Interviewer: How does an antibody grip a surface of strands and loops where small and polar side chains mingle with a few greasy and charged ones? That is the problem posed by a ChrR-like protein with a cupin domain, from Actinomycetes.

The target sequence is: MLTRIARWAPGTTSGAEVIRHEYVEEVYLLEGELTDLTLQRTFRPGDYACRPPGMPHGPYTTGTGCVMLEIRYSAG

The starting antibody Fv is: VH: QVQLQQPGTELVKPGASVKLSCKASGYTFTDSFMHWVKQRPGQGLEWIGHIYAELRLINYNEKFKRMATLTVDKSSSTAYMQLSSLTSEDSAVYYCARSEIRHYHEIDYWGQGTSVTVSS VL: EIQMTQTTSSLSASLGDRVTISCRASQDIYNVLNWYQQKPDGTVKLLIYYASKLQSGVPSRFSGSGSGTDYSLTISNLEQEDIATYFCQQTDDTPYTFGGGTKLEIK

Structure prediction before any mutation:
Amino acid sequence: MLTRIARWAPGTTSGAEVIRHEYVEEVYLLEGELTDLTLQRTFRPGDYACRPPGMPHGPYTTGTGCVMLEIRYSAG
Amino acid sequence: QVQLQQPGTELVKPGASVKLSCKASGYTFTDSFMHWVKQRPGQGLEWIGHIYAELRLINYNEKFKRMATLTVDKSSSTAYMQLSSLTSEDSAVYYCARSEIRHYHEIDYWGQGTSVTVSS
Amino acid sequence: EIQMTQTTSSLSASLGDRVTISCRASQDIYNVLNWYQQKPDGTVKLLIYYASKLQSGVPSRFSGSGSGTDYSLTISNLEQEDIATYFCQQTDDTPYTFGGGTKLEIK
Repeated sequence: MLTRIARWAPGTTSGAEVIRHEYVEEVYLLEGELTDLTLQRTFRPGDYACRPPGMPHGPYTTGTGCVMLEIRYSAG
Repeated sequence: QVQLQQPGTELVKPGASVKLSCKASGYTFTDSFMHWVKQRPGQGLEWIGHIYAELRLINYNEKFKRMATLTVDKSSSTAYMQLSSLTSEDSAVYYCARSEIRHYHEIDYWGQGTSVTVSS
Repeated sequence: EIQMTQTTSSLSASLGDRVTISCRASQDIYNVLNWYQQKPDGTVKLLIYYASKLQSGVPSRFSGSGSGTDYSLTISNLEQEDIATYFCQQTDDTPYTFGGGTKLEIK
């Protein structure tokens, strides 16, 4: 279980791999921009995403850096 | 030192296929996207798609999805675009251009372009 | 798909002039916009990214501005080497579309 505000520096990436996990992950972007390379979509402030268990997503990259609210929990 | 080498010209018959190459040097190929862009003579630029070299994740412009196929060879740091079922409307210069994963929106280095001529 | 419009297809100006080239998006692109220079020999260079940030190695007489749907490239103190066609491009949402280009000539 996790609730946090995360800050990524300019030029940050989550790594080289597509991400999957068994927990639910909700993300709300507060500042900057963040690109999901699997979805091929750039998120902006005010955008919301929910990753259900097992959903492939990422890797992520940000050119400008970003700030996001992250919420992680078990579906059951 | 970043360089993208493309062959200068390709002559192709209608209905045939061509595989265009883009050899990259001077950077970490797998940390980047290779974009492909079409320009017909005297006209603007059209984004065809890109491929993330590490994972081979591809996004196509739907307009080109039926005729273009993007691949990479990591060992030779070379990106390829195969164009199939060519018509005279496909005569154009085709550029490769890169962006680094950490600077995703910055398509900062371009090849010199390959001029494809489709003629009978 | 996001359409990018450069209503001026060609421009003539004198050396030393200040020139502004416009680009309009069909929807908000949140400053995720590039400007490119294409020389007559076909060479393409990135000039500006994120609407206003100058690419390394690009002369400071180039600048970008705008937000929302309306963006501009400004060239101050025009030089002979600035003869080129200038394109905008959005990379906010795929396909990453270009404007039609503005050809700049020195009279």

Designer: All structures and binding effects here are computed, not measured. H: and L: mark the antibody's heavy and light chains, each numbered sequentially, and unprefixed residues are the target's. The starting design, our first baseline, has no reliable predicted pose.

Interviewer: The first step pairs H:Tyr52 to Ile in CDR-H2 with L:Tyr50 to Phe in CDR-L2. What happens?

Designer: Neither tyrosine has known contacts, and the pair is disfavored by the calculation. Both hydroxyls go, but the pose stays uncertain, so no structural reason emerges.

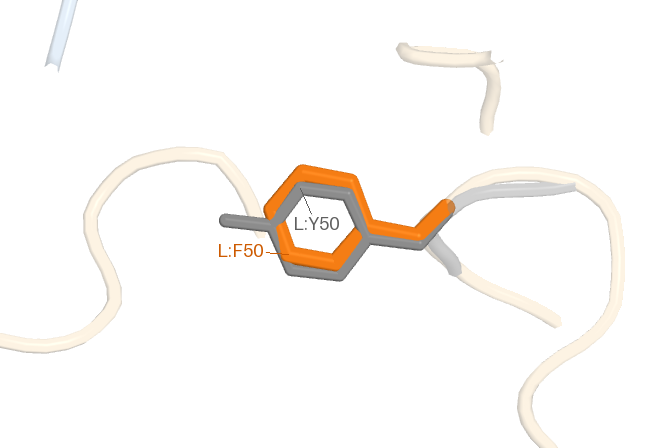
L:Tyr50 to Phe, with the old binder overlaid on the new pose, old side chain gray and new orange; target residues, blue in other close-ups, are too distant to draw. Only one of the repeated predictions is pictured each time, with dashes for its possible hydrogen bonds; a bond that most other predictions lack is treated as absent in the text.

Interviewer: What about H:Leu55 to Phe with H:Leu57 to Gln?

Designer: These CDR-H2 leucines also lack assignable partners. The calculation disfavors the change, and with placement still unresolved, I cannot blame either the ring or the amide.

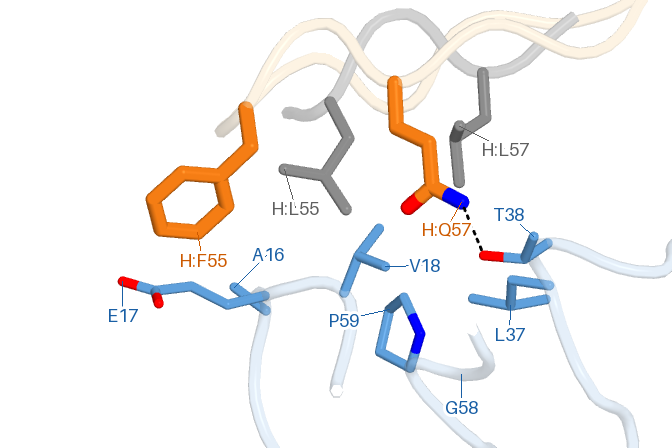
H:Leu55 to Phe and H:Leu57 to Gln, with target Ala16, Val18, Leu37 and Pro59.

Interviewer: And H:Leu57 to Lys alone?

Designer: Again the leucine's contacts are unknown, and the substitution is disfavored. Adding a positive charge yields no dependable pose, so we keep the starting design.

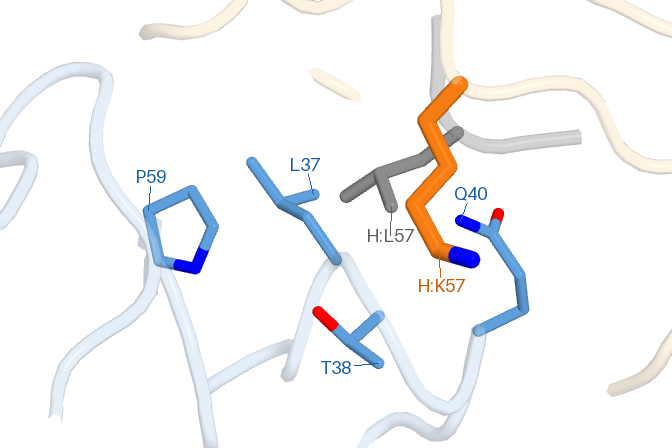
H:Leu57 to Lys, with target Leu37, Thr38, Gln40 and Pro59.

Interviewer: How does H:His50 to Asn, in CDR-H2, fare?

Designer: The histidine has no established partner. Its replacement is favored by the calculation and becomes the baseline. A credible pose appears, with H:Asn50 hydrogen-bonding to Gln40. Two amides can each donate and accept hydrogen bonds, and this pairing probably helps locate the antibody.

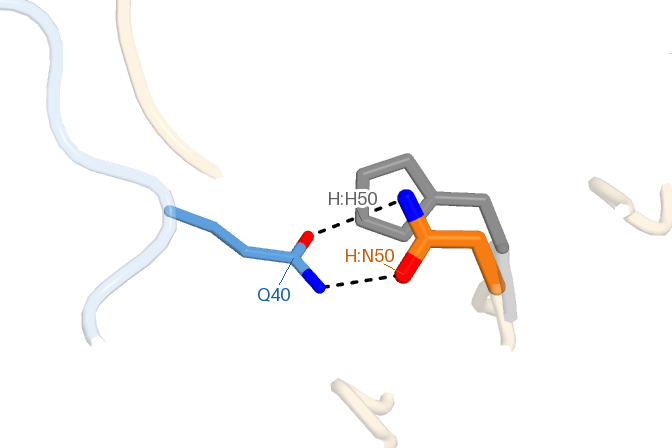
H:His50 to Asn, with target Gln40.

Interviewer: Suppose we combine H:Asn50 to Asp, H:Tyr52 to Asn and H:Tyr104 to Leu.

Designer: H:Asn50 bonds to Gln40, and H:Tyr52 grazes Gly15, Ala16 and Pro59. H:Tyr104, in CDR-H3, lies against Thr35 and Leu37 and also hydrogen-bonds to Gln40. The trio is strongly disfavored, and the pose becomes uncertain. Disturbing both partners of Gln40 may contribute, though the three effects cannot be separated.

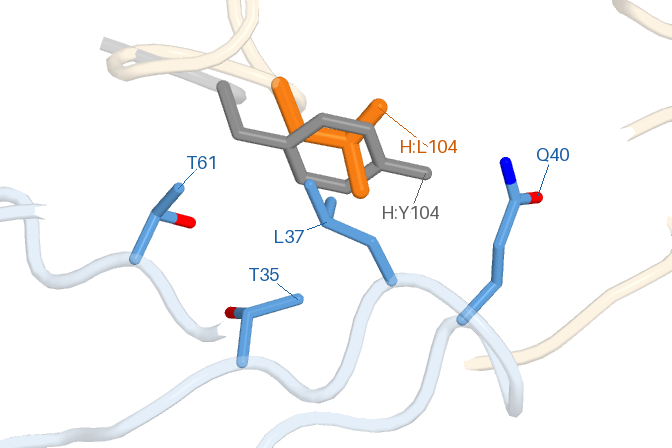
H:Tyr104 to Leu, with target Thr35, Leu37, Gln40 and Thr61.

Interviewer: What does H:Tyr52 to Asp do by itself?

Designer: The ring only brushes Gly15, Ala16 and Pro59, yet the calculation strongly disfavors this substitution. No trustworthy pose remains. A short carboxylate probably suits that uncharged patch poorly, finding little to compensate for shedding water.

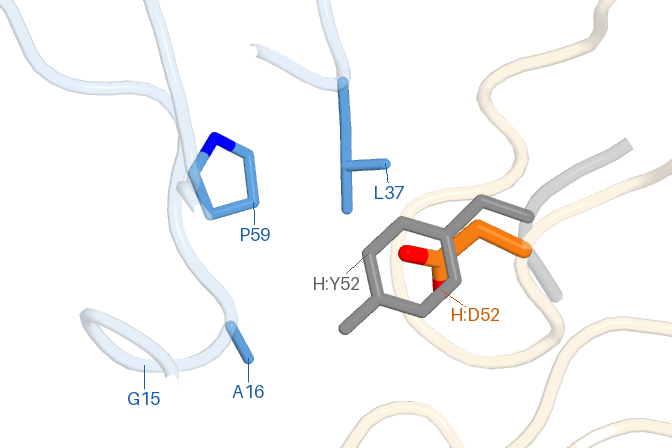
H:Tyr52 to Asp, with target Gly15, Ala16, Leu37 and Pro59.

Interviewer: And H:Tyr52 to Leu?

Designer: Starting from the same light contacts, this is disfavored too, though less severely, and the pose is again unreliable. Greasiness alone seems insufficient, so tyrosine's flat ring or hydroxyl may matter.

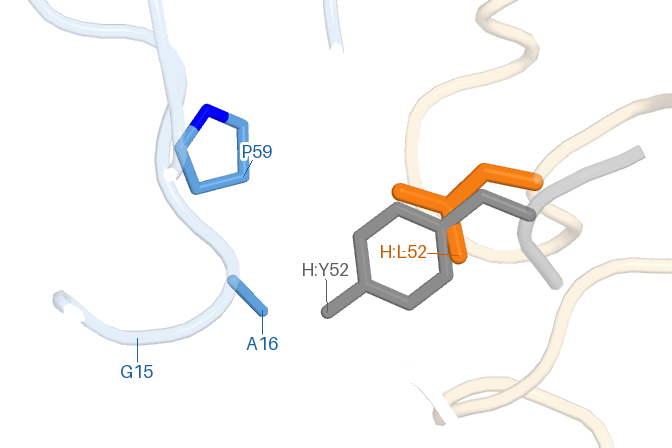
H:Tyr52 to Leu, with target Gly15, Ala16 and Pro59.

Interviewer: Next come H:Asp31 to Met in CDR-H1 and L:Tyr30 to Asn in CDR-L1.

Designer: The aspartate has no lasting contact, while the tyrosine rests against Arg44. The calculation favors the pair, and both carry forward. H:Met31 meets Ala16, L:Asn30 stays against Arg44, and hydrogen bonds form from H:Tyr52 to Ala16's backbone and from L:Asp28's backbone to Arg44. These gains plausibly outweigh H:Leu55 leaving Ala16 and Pro59, and H:Glu54 nearing the like-charged Glu17. Neither substitution can claim sole credit.

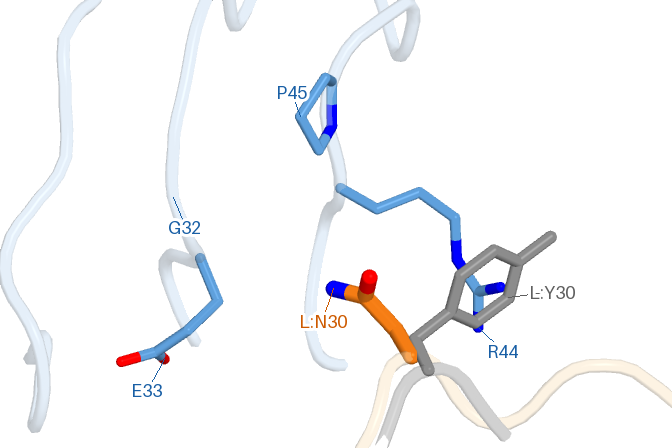
L:Tyr30 to Asn, with target Gly32, Glu33, Arg44 and Pro45.

Interviewer: What about H:Leu55 to Met, H:Asn59 to Ser and L:Tyr96 to Trp together?

Designer: H:Leu55 touches Glu17. H:Asn59, in CDR-H2, contacts Gln40 and bonds to Thr38's backbone, while L:Tyr96, in CDR-L3, bonds to Gln40's backbone. This combination is favored and gives a new baseline. Both hydrogen bonds vanish, as do L:Asp28's links to Arg44, and the tryptophan finds no steady partner. However, H:Met55 adds Val18, H:Ser59 keeps Gln40, H:Leu57 gains Val18 and Leu37, and H:Phe33 meets Gln40. Broader packing probably repays the polar losses.

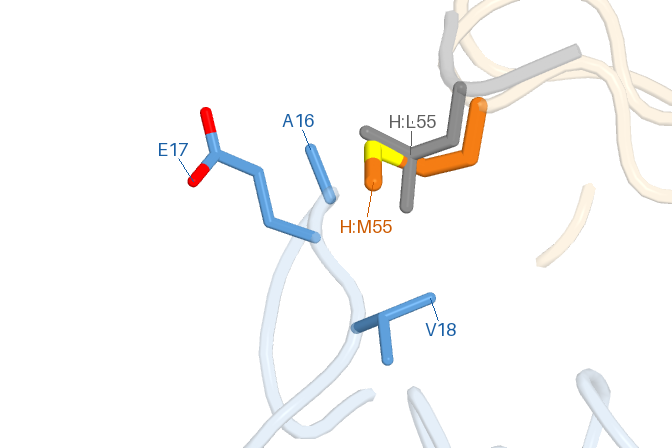
H:Leu55 to Met, with target Ala16, Glu17 and Val18.

Interviewer: How about H:Met55 to His with L:Asn30 to Gly?

Designer: The methionine covers Glu17 and Val18, and the asparagine touches Arg44. The calculation disfavors this pair. Histidine keeps that packing and adds hydrogen bonds to Glu17 and Ala16's backbone, but glycine hardly reaches Arg44. The cost could lie in that lost contact or in burying a polar ring.

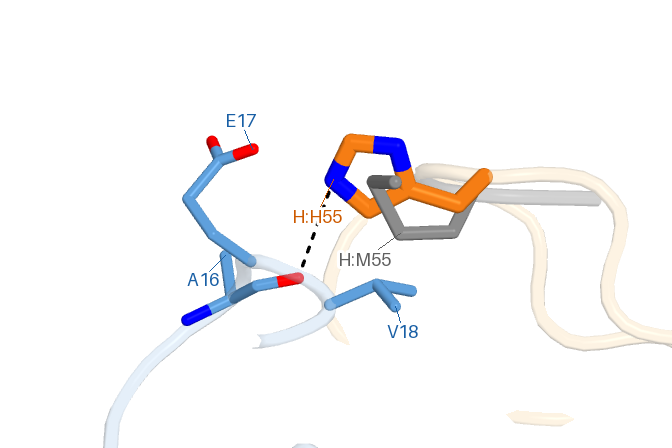
H:Met55 to His, with target Ala16, Glu17 and Val18.

Interviewer: What follows from H:His105 to Arg, in CDR-H3?

Designer: The histidine hydrogen-bonds to Thr35 and Thr42 and leans on the latter. The calculation is essentially indifferent, so histidine stays. Arginine keeps the Thr42 bond and forms a salt bridge with Glu33, but loses Thr35 and approaches the positive Arg44. Gains and losses may cancel.

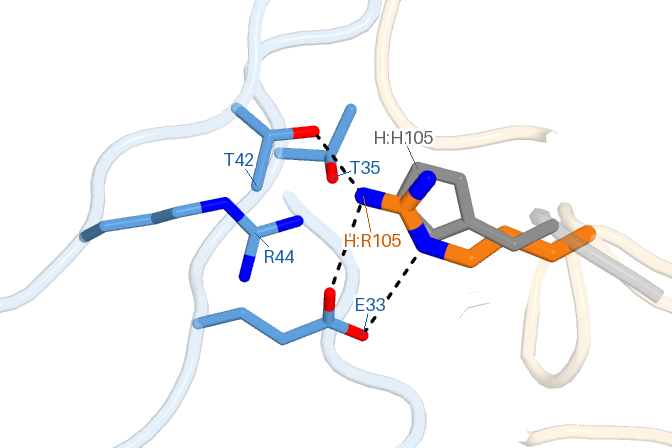
H:His105 to Arg, with target Glu33, Thr35, Thr42 and Arg44.

Interviewer: And H:Ser59 to Gln?

Designer: Serine sits against Gln40, and replacing it is strongly disfavored. Glutamine retains that contact and even adds a hydrogen bond to Leu39's backbone, so the contacts do not explain the result. Perhaps a longer side chain fits here only with strain.

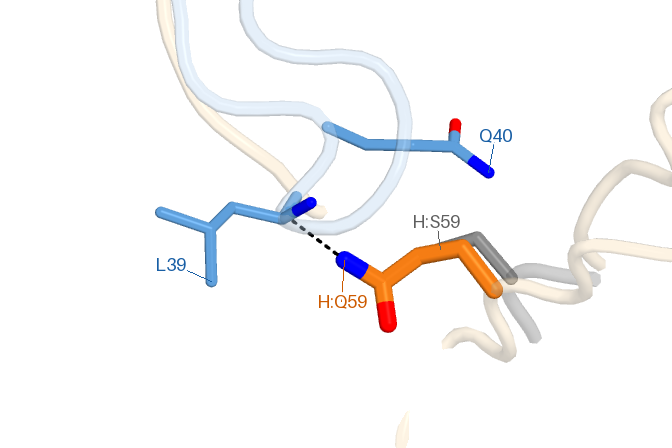
H:Ser59 to Gln, with target Leu39 and Gln40.

Interviewer: Take H:Asn50 to His, H:Met55 to Leu and H:Ser59 to Asn, all starting residues.

Designer: Currently H:Asn50 bonds to Gln40, H:Ser59 touches it, and H:Met55 covers Glu17 and Val18. The calculation strongly disfavors the triple reversal. H:Asn59 still touches Gln40, but H:His50 makes no stable contact and H:Leu55 shifts to Pro59. Gln40 also loses H:Phe33 and its bond with H:Tyr104, while H:Leu57 leaves Val18. The unraveling around Gln40 is a likely cause, consistent with the earlier preference for H:Asn50 alone.

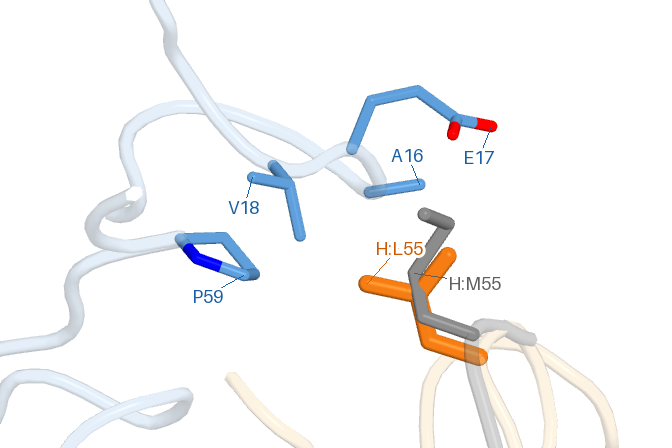
H:Met55 to Leu, with target Ala16, Glu17, Val18 and Pro59.

Interviewer: What does L:Asn30 to Leu do?

Designer: Asparagine lies against Arg44. The substitution is neither favored nor disfavored, and the baseline stands. Leucine makes the same contact, suggesting that reaching the arginine matters more than polarity.

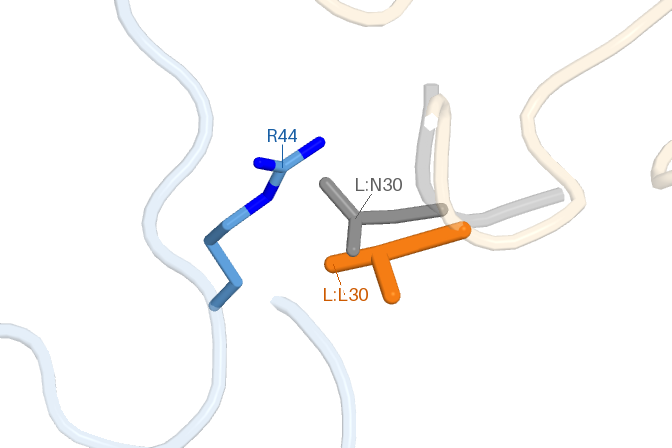
L:Asn30 to Leu, with target Arg44.

Interviewer: How does H:Leu57 to Lys fare on this baseline?

Designer: The leucine now nestles against Val18 and Leu37. Once more, lysine is disfavored by the calculation. It gives up both for Thr38, probably because a charged tip is a poor match for two hydrocarbon side chains.

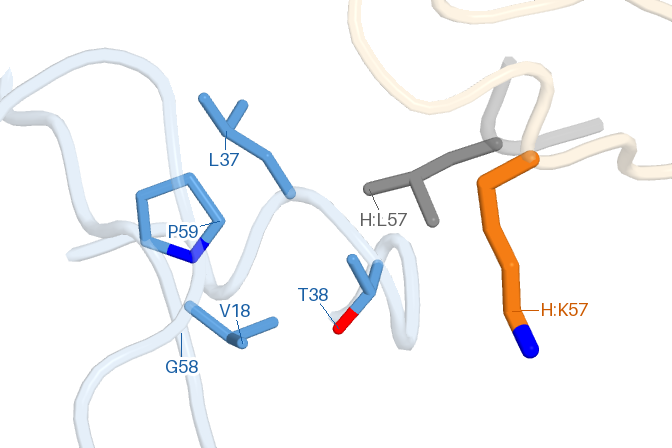
H:Leu57 to Lys, with target Val18, Leu37, Thr38, Gly58 and Pro59.

Interviewer: Consider H:Ser99 to Thr with H:Glu106 to Gln, both in CDR-H3.

Designer: Neither residue touches the target consistently. The calculation favors the pair, which enters the baseline. The new residues make no steady contact either, although H:Glu54 gains Ala16 and H:Leu57 gains Thr38. The benefit is presumably indirect, perhaps through loop shape or removal of a negative charge.

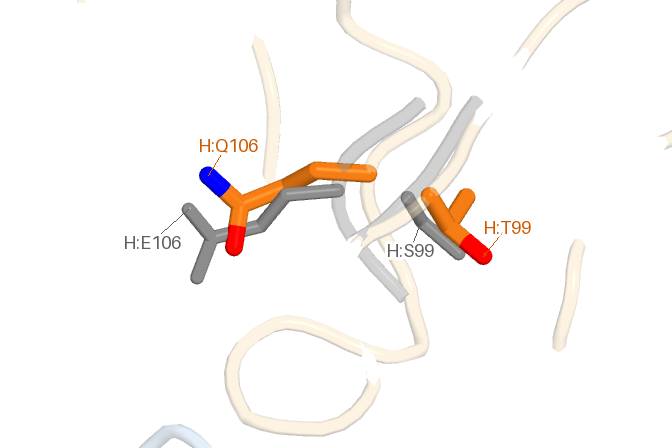
H:Ser99 to Thr and H:Glu106 to Gln, with no target residue near enough to draw.

Interviewer: And H:Met31 to Arg with H:Tyr52 to Gly?

Designer: The methionine touches Ala16, while the tyrosine bonds to its backbone and rests on Pro59. This step is strongly disfavored. Neither replacement holds a contact, H:Glu54 leaves Ala16, and H:Leu57 leaves Val18. Losing the grip on that target loop is the likely reason, with the blame unresolved between the two.

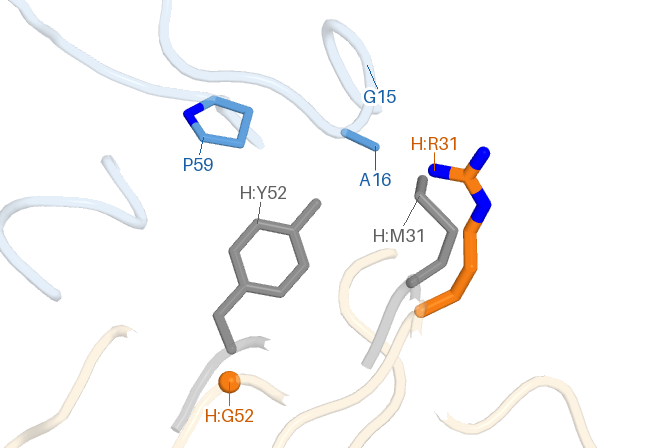
H:Tyr52 to Gly and H:Met31 to Arg, with target Gly15, Ala16 and Pro59.

Interviewer: Which design comes out best overall?

Designer: The one carrying H:Met31, H:Asn50, H:Met55, H:Ser59, H:Thr99, H:Gln106, L:Asn30 and L:Trp96. The calculation strongly favors it over the start and predicts its interface with confidence.

Its sequence is: VH: QVQLQQPGTELVKPGASVKLSCKASGYTFTMSFMHWVKQRPGQGLEWIGNIYAEMRLISYNEKFKRMATLTVDKSSSTAYMQLSSLTSEDSAVYYCARTEIRHYHQIDYWGQGTSVTVSS VL: EIQMTQTTSSLSASLGDRVTISCRASQDINNVLNWYQQKPDGTVKLLIYYASKLQSGVPSRFSGSGSGTDYSLTISNLEQEDIATYFCQQTDDTPWTFGGGTKLEIK

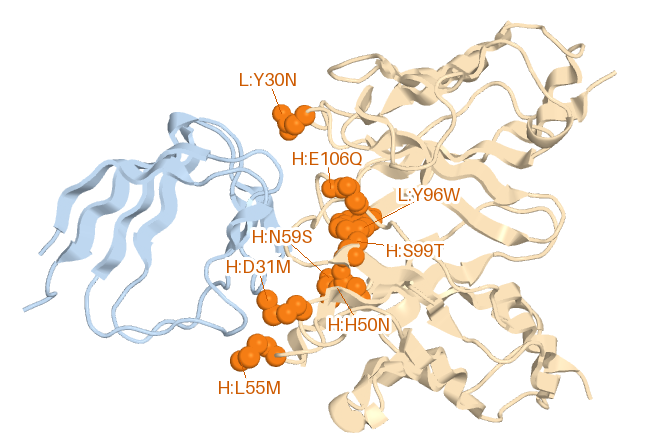
The whole final complex, target pale blue and binder pale orange, with side chains that differ from the start as orange spheres.

Interviewer: What does this target want from a binder?

Designer: The predictions favor hydrogen bonds to Gln40 from a compact amide at H:50 and a tyrosine at H:104, with H:Phe33 packed alongside. They favor nonpolar cover for Ala16, Val18 and Leu37, supplied by H:Met31, H:Met55 and H:Leu57, though the methionines arrive only in combinations. Tyrosine is preferred at H:52, bridging Ala16's backbone and Pro59.

Elsewhere in the model, H:Ile101 packs against Thr13 and Leu37, H:His105 bonds to Thr42, L:Tyr50 bonds to Glu33, and L:Asp92 forms a salt bridge with Arg44. Either asparagine or leucine serves at L:30.

The predictions argue against aspartate or leucine at H:52, lysine at H:57, histidine at H:50 and glutamine in place of the small H:Ser59. They also caution against assuming that an extra hydrogen bond or salt bridge improves a design.